Starting binder, a nanobody (VHH) of 117 residues: QVQLVESGGGLVQPGGSLRLSCAASRSIYSITYLGWYRQAPGKERESVASHRVGRPPYYADSVKGRFTISRDNAKNTVYLQMNSLKPEDTAVYYCTTRESGGQSQSWGQGTQVTVSS
Target, a bacterial WxL domain-containing protein: MGNAYTLAVGPTVQPGAAGGGGLTQAIYYAKNILGAAANANTVTVRFSVAATYPDVRILEYSGLDRTNPLDVTAAAAGNSSTSDSGAVTTTNGNDLLVGGNMVWTITAGPGVGFTSRMITSPDGDIAEDQVVTSTGSYRATAPLSGAGPWVMQLVTFRAAGP

Computed backbone of the complex, before any changes:
Amino acid sequence: MGNAYTLAVGPTVQPGAAGGGGLTQAIYYAKNILGAAANANTVTVRFSVAATYPDVRILEYSGLDRTNPLDVTAAAAGNSSTSDSGAVTTTNGNDLLVGGNMVWTITAGPGVGFTSRMITSPDGDIAEDQVVTSTGSYRATAPLSGAGPWVMQLVTFRAAGP
Amino acid sequence: QVQLVESGGGLVQPGGSLRLSCAASRSIYSITYLGWYRQAPGKERESVASHRVGRPPYYADSVKGRFTISRDNAKNTVYLQMNSLKPEDTAVYYCTTRESGGQSQSWGQGTQVTVSS
């Protein structure tokens, strides 16, 4: 459908160990997308250099601000048993929080307050979301099957006005 | 549901070697993720080595160059070769798998590895 995508957060890098194994992730969004028949809307990602193990997750939402949907973002990398974006303070009372990680372990489930929308196979990376109704400090988290390297990102989107 | 049984643990002196085995109750050919995790007393469980279909093996920094994960599909067995063992490798080692189709990870009961002089 030719929707224009805008970078929301990233690239966020976990450099890995000496000799490779690093992680990188970015989140993009497109606003005001046109409706399409099943399987008629294709998202293509092109890399400026060859990606060794590319991966793409796609989510669609309605009911968001059509003009300025993006509110705030957070991102972090680490090596532990919980992926965690770190906190960010929203500027809108009603926001959709979208979290996504990239892990060397397997994501065990969504973080507190979040709903899992997918956990990929074989990579075990989560896409999760949460609707919040108050301005405040939020973070995206997701527990992992054990300690290991990760990236976690949070993007928040403003709900449409009444 | 696949059942996993670890074996090959034991007591070994620093610098020694052990080979852990993980026998699966059914074919592991379709399994998309294989891993070895360990847990020492008072510590959280950590990833040691893993292999995803289509990807190179992952190794934790603390074991890279010393440990090797492998599989034998004909025997439905996953292995962890552990060389140049150190006291800090002392832990219960767990085998885990995840099948295609998004099911939860399956875990073995664990095998104790003790490295002491």

Residues are numbered sequentially along each chain, not by an antibody scheme. Structures and outcomes alike were computed, not measured: each effect came from comparing how a structure prediction model rated the interfaces.

The site on the target combined a mostly polar strand surface with loops. Its W104, T105 and I106 offered an aromatic, a polar and a greasy side chain in a row; D55, D123 and D125 supplied negative charge; and S145 to A147 formed an edge with exposed backbone. In the starting design, binder framework residues Y37, E44, R45 and S47 held the S145–A147 edge and S81. CDR1 residue Y33 lay against I106. In CDR2, R52 and R55 both formed salt bridges with D123, and in CDR3, R98 and Q105 reached I106.

## Trial 1: Q103→V

This variant carried a single change in CDR3, Q103→V. It was predicted to bind more weakly than the reference, here the starting design, which was kept. Neither Q103 nor V103 had a steady contact with the target, and nearby W107 even gained one with S145. The contacts therefore do not explain the loss.

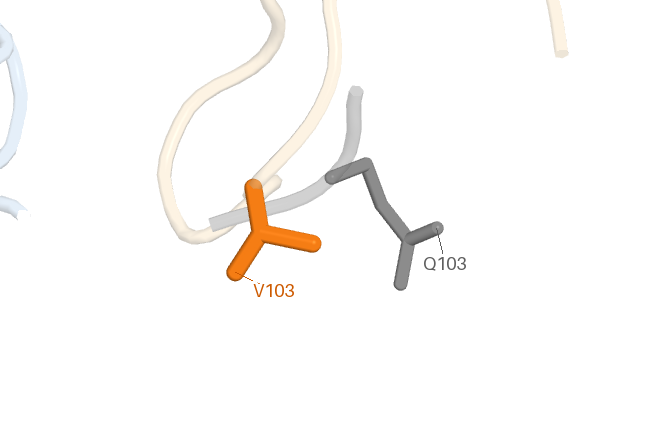
Q103→V in close-up, old side chain gray and new one orange, with no target residue near enough to be drawn. Throughout, dashed lines are the polar contacts of just the one model drawn; a bond that most other predictions lack is treated as absent in the text.

## Trial 2: Y33→L

The one change, Y33→L, fell in CDR1. Computed binding went down sharply, and the reference stood. Y33 had rested against the target's I106, but the model could not place the leucine variant with confidence, so its contacts are unknown. One plausible reason is the loss of the aromatic ring, which leucine cannot replace.

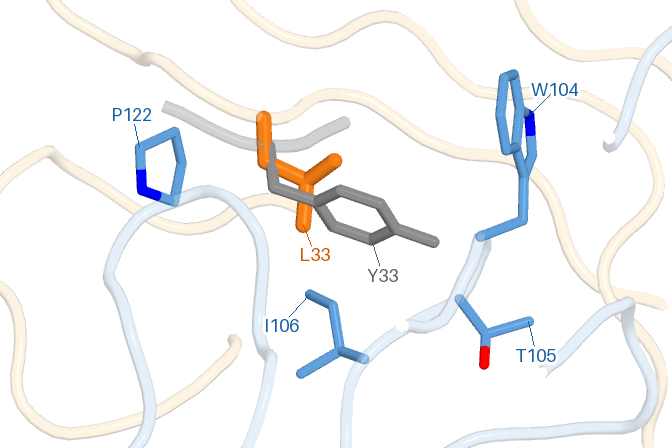
Y33→L beside target residues W104, T105, I106 and P122.

## Trial 3: R52→K + P56→G + Q103→V

Two changes in CDR2, R52→K and P56→G, were joined by Q103→V in CDR3. Predicted affinity hardly moved, and the reference was retained. K52 still hydrogen-bonded to the target backbone at W104, T105 and D123, adding V103 but losing P122. G56 swapped proline's contact with Y53 for a backbone hydrogen bond to it. Lysine probably served here because it kept the positive charge near D123.

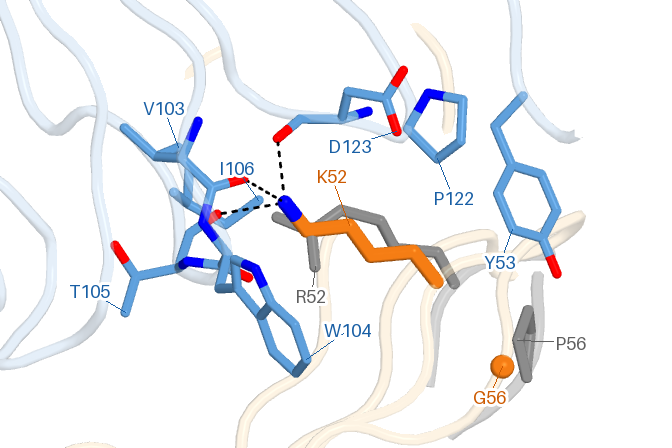
R52→K and P56→G, with target residues Y53, V103, W104, T105, I106, P122 and D123.

## Trial 4: R98→L

A lone CDR3 change, R98→L, was tested next. It left computed binding about level, so the reference was not replaced. R98 had touched I106 and hydrogen-bonded to the backbone of T120; L98 kept only the first contact. Leucine's greasy match to I106 may have offset the lost hydrogen bond.

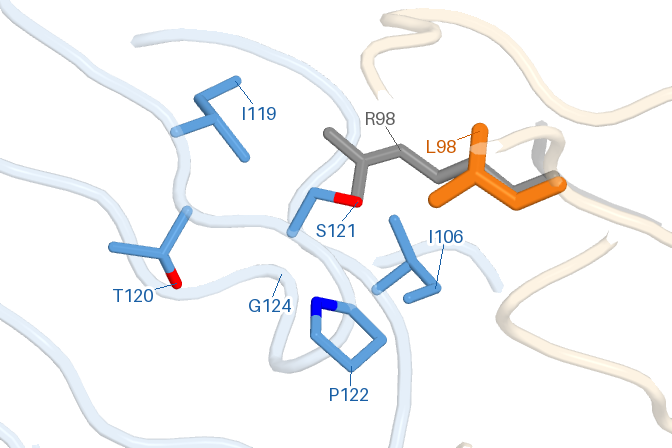
R98→L near target residues I106, I119, T120, S121, P122 and G124.

## Trial 5: R52→K + S100→Y + Q103→V

R52→K in CDR2 was combined with S100→Y and Q103→V in CDR3. The variant was predicted to bind more tightly and became the reference, with all three changes carried forward. K52 kept its backbone hydrogen bonds around W104 and D123. Y100 now lay against S121, where S100 had made only marginal contact, and G101 gained a backbone hydrogen bond to S121; Q105 lost its bond to S145. The larger tyrosine may have helped, but it was never tested alone.

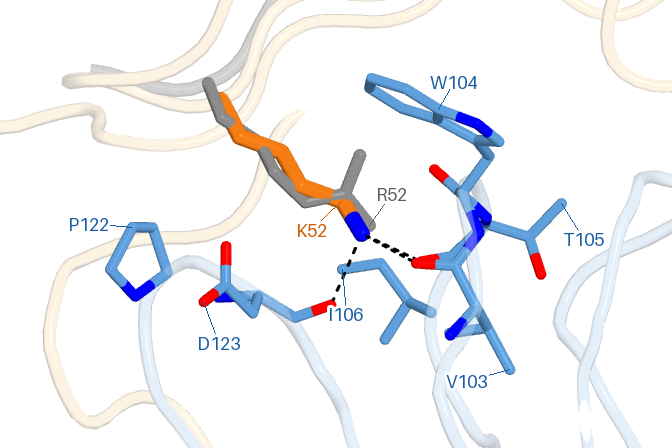
R52→K with target residues V103, W104, T105, I106, P122 and D123.

## Trial 6: G54→S + R98→A + Y100→I

This variant joined G54→S in CDR2 to R98→A and Y100→I in CDR3. It was expected to reduce affinity greatly, and the reference held. The binder shifted on the target. S54 gained a hydrogen bond to D123 and I100 met a wide patch from I106 to G124, yet R98's bond to T120 disappeared, as did Y37's to S145 and E44's to S81. Losing those polar anchors may have outweighed the new contacts, though no single change can be blamed.

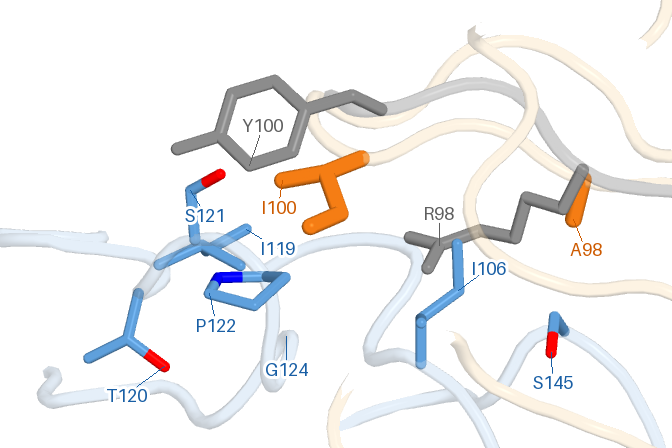
Y100→I and R98→A, the old binder laid onto the new pose, with target residues I106, I119, T120, S121, P122, G124 and S145.

## Trial 7: Y33→W + K52→N + R98→V + E99→S

Four changes spanned all three loops: Y33→W in CDR1, K52→N in CDR2, and R98→V and E99→S in CDR3. Computed binding dropped steeply, leaving the reference in place. Before them, Y33 touched I106, K52 and R98 bonded to target backbone, and E99 was only marginally close to S121. The model gave no reliable placement afterwards. Removing two positive charges from a site containing D123 may have contributed, but the changes cannot be separated.

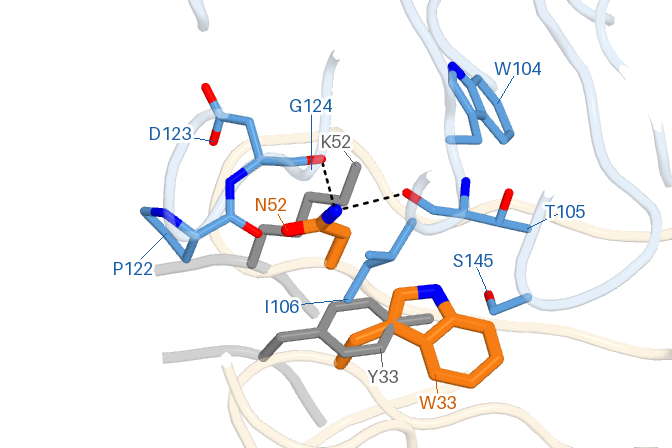
K52→N and Y33→W near target residues W104, T105, I106, P122, D123, G124 and S145.

## Trial 8: P57→T

Only P57→T, in CDR2, was changed. It was predicted to strengthen binding and was carried forward into a new reference. Neither P57 nor T57 touched the target steadily, but neighbouring P56 gained a contact with W104. Replacing a rigid proline may have let the loop settle differently, an indirect effect at most.

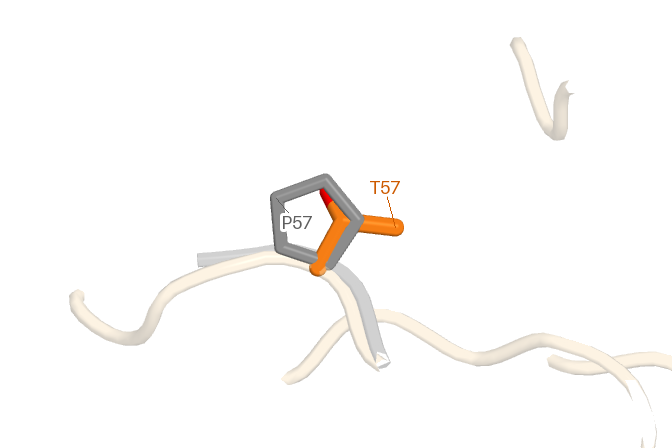
P57→T in close-up, with no target residue near enough to be drawn.

## Trial 9: Y33→N + R55→Q + G101→P

Y33→N in CDR1, R55→Q in CDR2 and G101→P in CDR3 were made together. The variant was expected to bind far more weakly, and the reference remained. Y33 had met I106, R55 had formed salt bridges with D55 and D123, and G101 had given a backbone hydrogen bond to S121. None could be placed dependably after the changes. Neutral glutamine cannot form R55's salt bridges, a likely part of the cost.

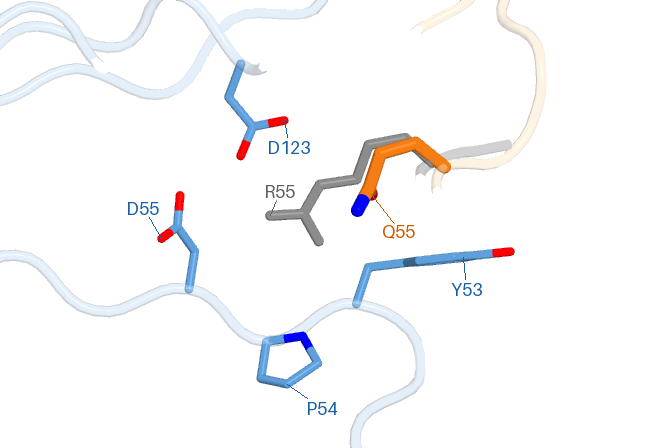
R55→Q, the variant laid onto the earlier design's pose, with target residues Y53, P54, D55 and D123.

## Trial 10: K52→Y

CDR2 received one change, K52→Y. It was predicted to weaken binding severely, so K52 stayed in the reference. Y52 kept most of lysine's contacts, including backbone hydrogen bonds to W104, T105 and D123, but lost the one to V103. In CDR3, R98 moved off I106 and Y100 off S121. The missing positive charge beside D123 is a reasonable explanation, since so much local contact survived.

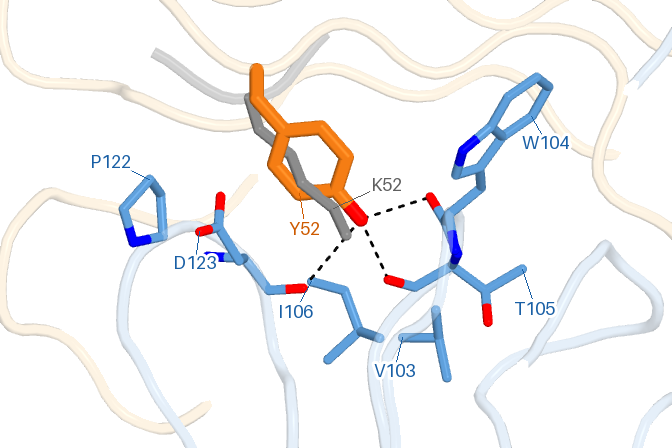
K52→Y among target residues V103, W104, T105, I106, P122 and D123.

## Trial 11: I31→V + G54→D + P56→G + G102→T

The changes were I31→V in CDR1, G54→D and P56→G in CDR2, and G102→T in CDR3. Together they were expected to enhance affinity, and all four entered the reference. D54 reached P122, though its charge sat close to the like charge of D123. G56 kept only slight contact with Y53 and W104, while R55 gained M102, and T32 and V53 gained P122. Y100 lost S121. Smaller G56 may have given R55 more room, but the benefit belongs to the group.

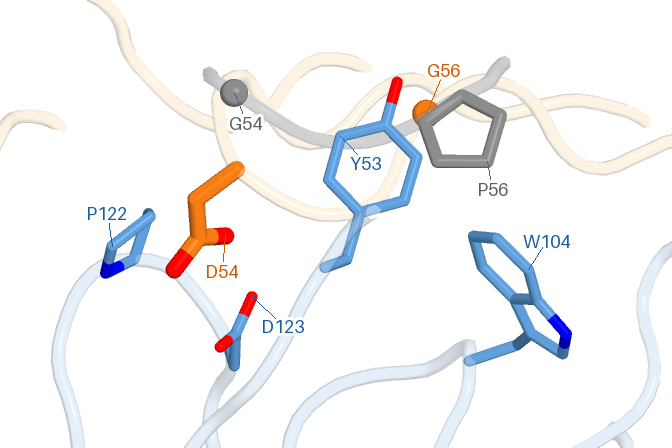
G54→D and P56→G near target residues Y53, W104, P122 and D123.

## Trial 12: Y33→L + G56→D + G101→T + Q105→N

Y33→L in CDR1 and G56→D in CDR2 accompanied G101→T and Q105→N in CDR3. Computed binding fell by a large margin, and the reference was unchanged. L33 still touched I106, and D56 gained a backbone hydrogen bond to Y53. Against that, G101 lost its bond to S121, Q105's bond to S145 went, and R55 lost its salt bridge with D55. Shorter N105 probably reached less far, one of several possible causes.

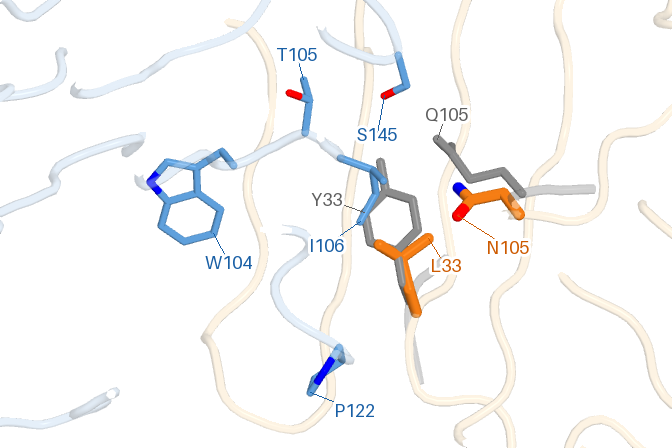
Y33→L and Q105→N with target residues W104, T105, I106, P122 and S145.

## Trial 13: G56→F + Y58→F + R98→Y

This variant placed G56→F and Y58→F in CDR2 and R98→Y in CDR3. It was predicted to bind much more weakly, so the reference persisted. G56 had lain lightly near Y53 and W104, Y58 had touched W104 and P149, and R98 had met I106 and bonded to the backbone of T120 and P122. The new arrangement was too uncertain to read. Bulky F56 may have crowded a spot that suited glycine, but this was not isolated.

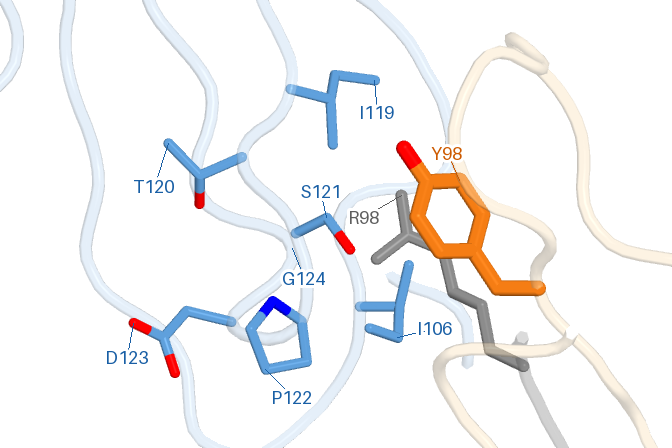
R98→Y near target residues I106, I119, T120, S121, P122, D123 and G124.

## Trial 14: V53→T

The sole change was V53→T in CDR2. Computed binding stayed about where it was, and V53 was kept. Valine's contact with P122 became marginal in threonine, while Y100 regained S121. The two side chains are similar in size, which fits the small effect.

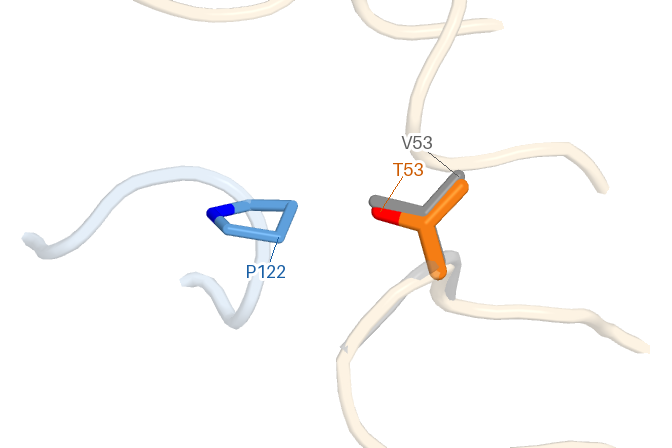
V53→T beside target residue P122.

## Trial 15: Y33→D + K52→L + R55→Q + G56→W

Y33→D in CDR1 was combined with K52→L, R55→Q and G56→W in CDR2. The variant was expected to lose a great deal of affinity, and the reference continued. K52 had bonded to backbone from V103 to D123, and R55 had formed salt bridges with D55, D123 and D125. No trustworthy placement replaced them. Two positive charges were lost and a negative one added against an acidic site, a poor match in charge.

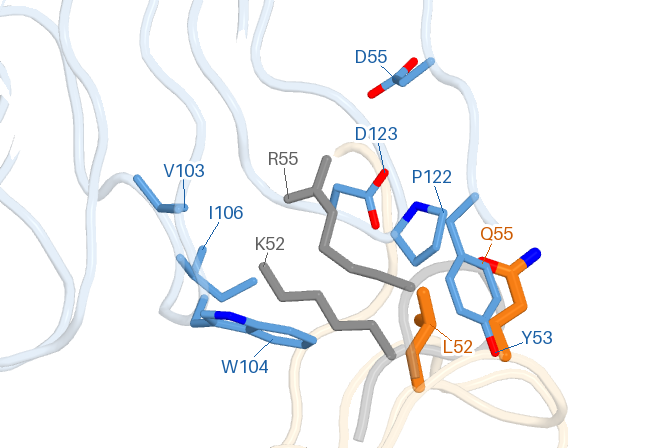
R55→Q and K52→L, the variant laid onto the earlier design's pose, with target residues Y53, D55, V103, W104, I106, P122 and D123.

## Trial 16: Y29→A + S30→G + D54→S + R98→A

Y29→A and S30→G in CDR1 were tested with D54→S in CDR2 and R98→A in CDR3. Predicted binding was nearly the same, and none of the four was adopted. Positions 29 and 30 had no steady contact before or after. S54 kept P122 and gained a hydrogen bond to D123 in place of the like-charge clash, whereas A98 lost all of R98's contacts. These gains and losses may have balanced.

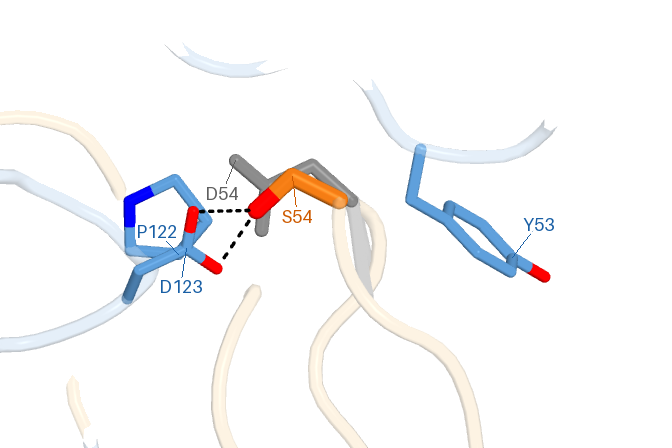
D54→S with target residues Y53, P122 and D123.

## Trial 17: R55→K + G56→V + Q105→E

R55→K and G56→V in CDR2 were paired with Q105→E in CDR3. The variant was predicted to bind far more weakly and was set aside. K55 kept a salt bridge with D123 but lost those with D55 and D125, and its bond to V103's backbone. V56 gained Y53; E105 kept I106 but lost S145. Lysine retains the charge but has fewer hydrogen-bonding groups than arginine, which may account for part of the drop.

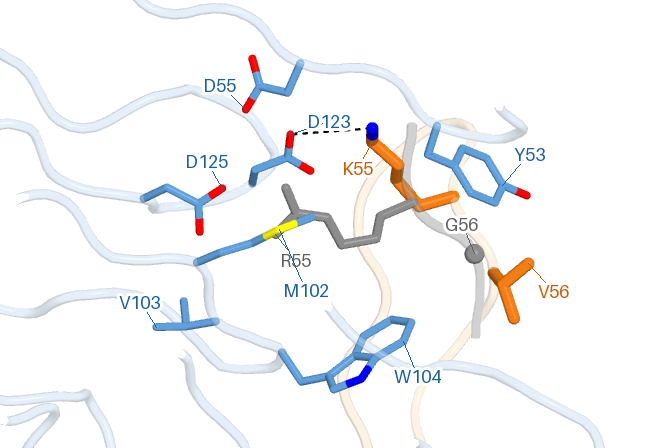
R55→K and G56→V near target residues Y53, D55, M102, V103, W104, D123 and D125.

## Trial 18: T32→G

One CDR1 change was made, T32→G. Affinity was expected to stay roughly level, so T32 remained. Its contact with P122 became marginal, V53 left P122 and Q105 lost its bond to S145, while S50 gained one to W104's backbone. T32's small contact apparently mattered little.

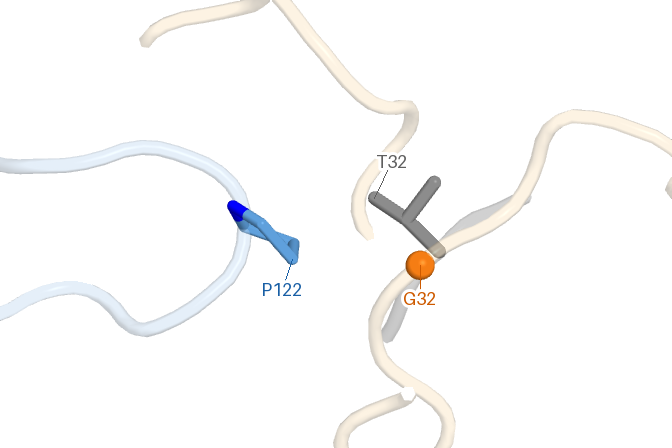
T32→G beside target residue P122.

## The best design

The best design was the reference set in trial 11. It differed from the start by I31→V, R52→K, G54→D, P56→G, P57→T, S100→Y, G102→T and Q103→V, and was predicted to bind far more tightly, through an interface modelled with moderate confidence.

Best binder: QVQLVESGGGLVQPGGSLRLSCAASRSIYSVTYLGWYRQAPGKERESVASHKVDRGTYYADSVKGRFTISRDNAKNTVYLQMNSLKPEDTAVYYCTTREYGTVSQSWGQGTQVTVSS

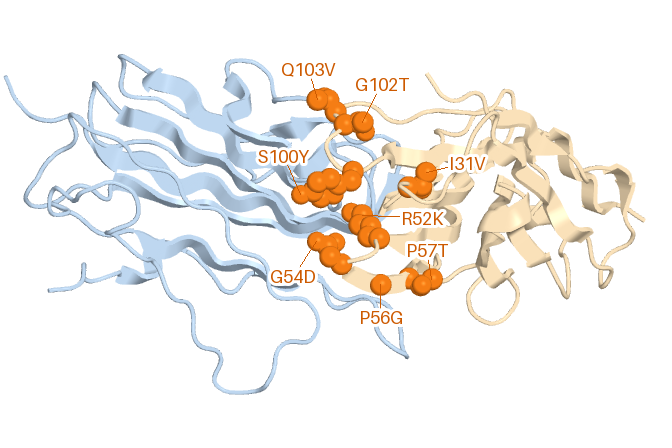
The whole final complex, target pale blue and binder pale orange, with side chains that differ from the start as orange spheres.

## What this target wants from a binder

The predictions favor positive charge in CDR2 facing D55, D123 and D125. At position 52, lysine served well, and tyrosine alone was costly. At 55, arginine spans all three acids; glutamine and lysine appeared only in variants that fell sharply, always with other changes. At 33, tyrosine against I106 is favored: leucine alone was very costly, and tryptophan, asparagine and aspartate fared badly in company.

Glycine at 56 is a sensible choice beside Y53 and W104, since larger residues there came only with large losses, though never alone. Q105, bonded to S145, and G101, bonded to S121, are also worth keeping, with the same doubt. Tyrosine at 100 arrived in a favorable group but lost its contact later, so its value is unsettled.

Other positions look more forgiving. R98 tolerated leucine alone, and 53 and 32 accepted threonine and glycine. P57→T helped without touching the target, a reminder that loop shape can matter as well as contact. The framework's hold on S81 and S145–A147 was never altered directly and is best preserved. Above all, the predictions advise against removing CDR2's positive charges or replacing Y33.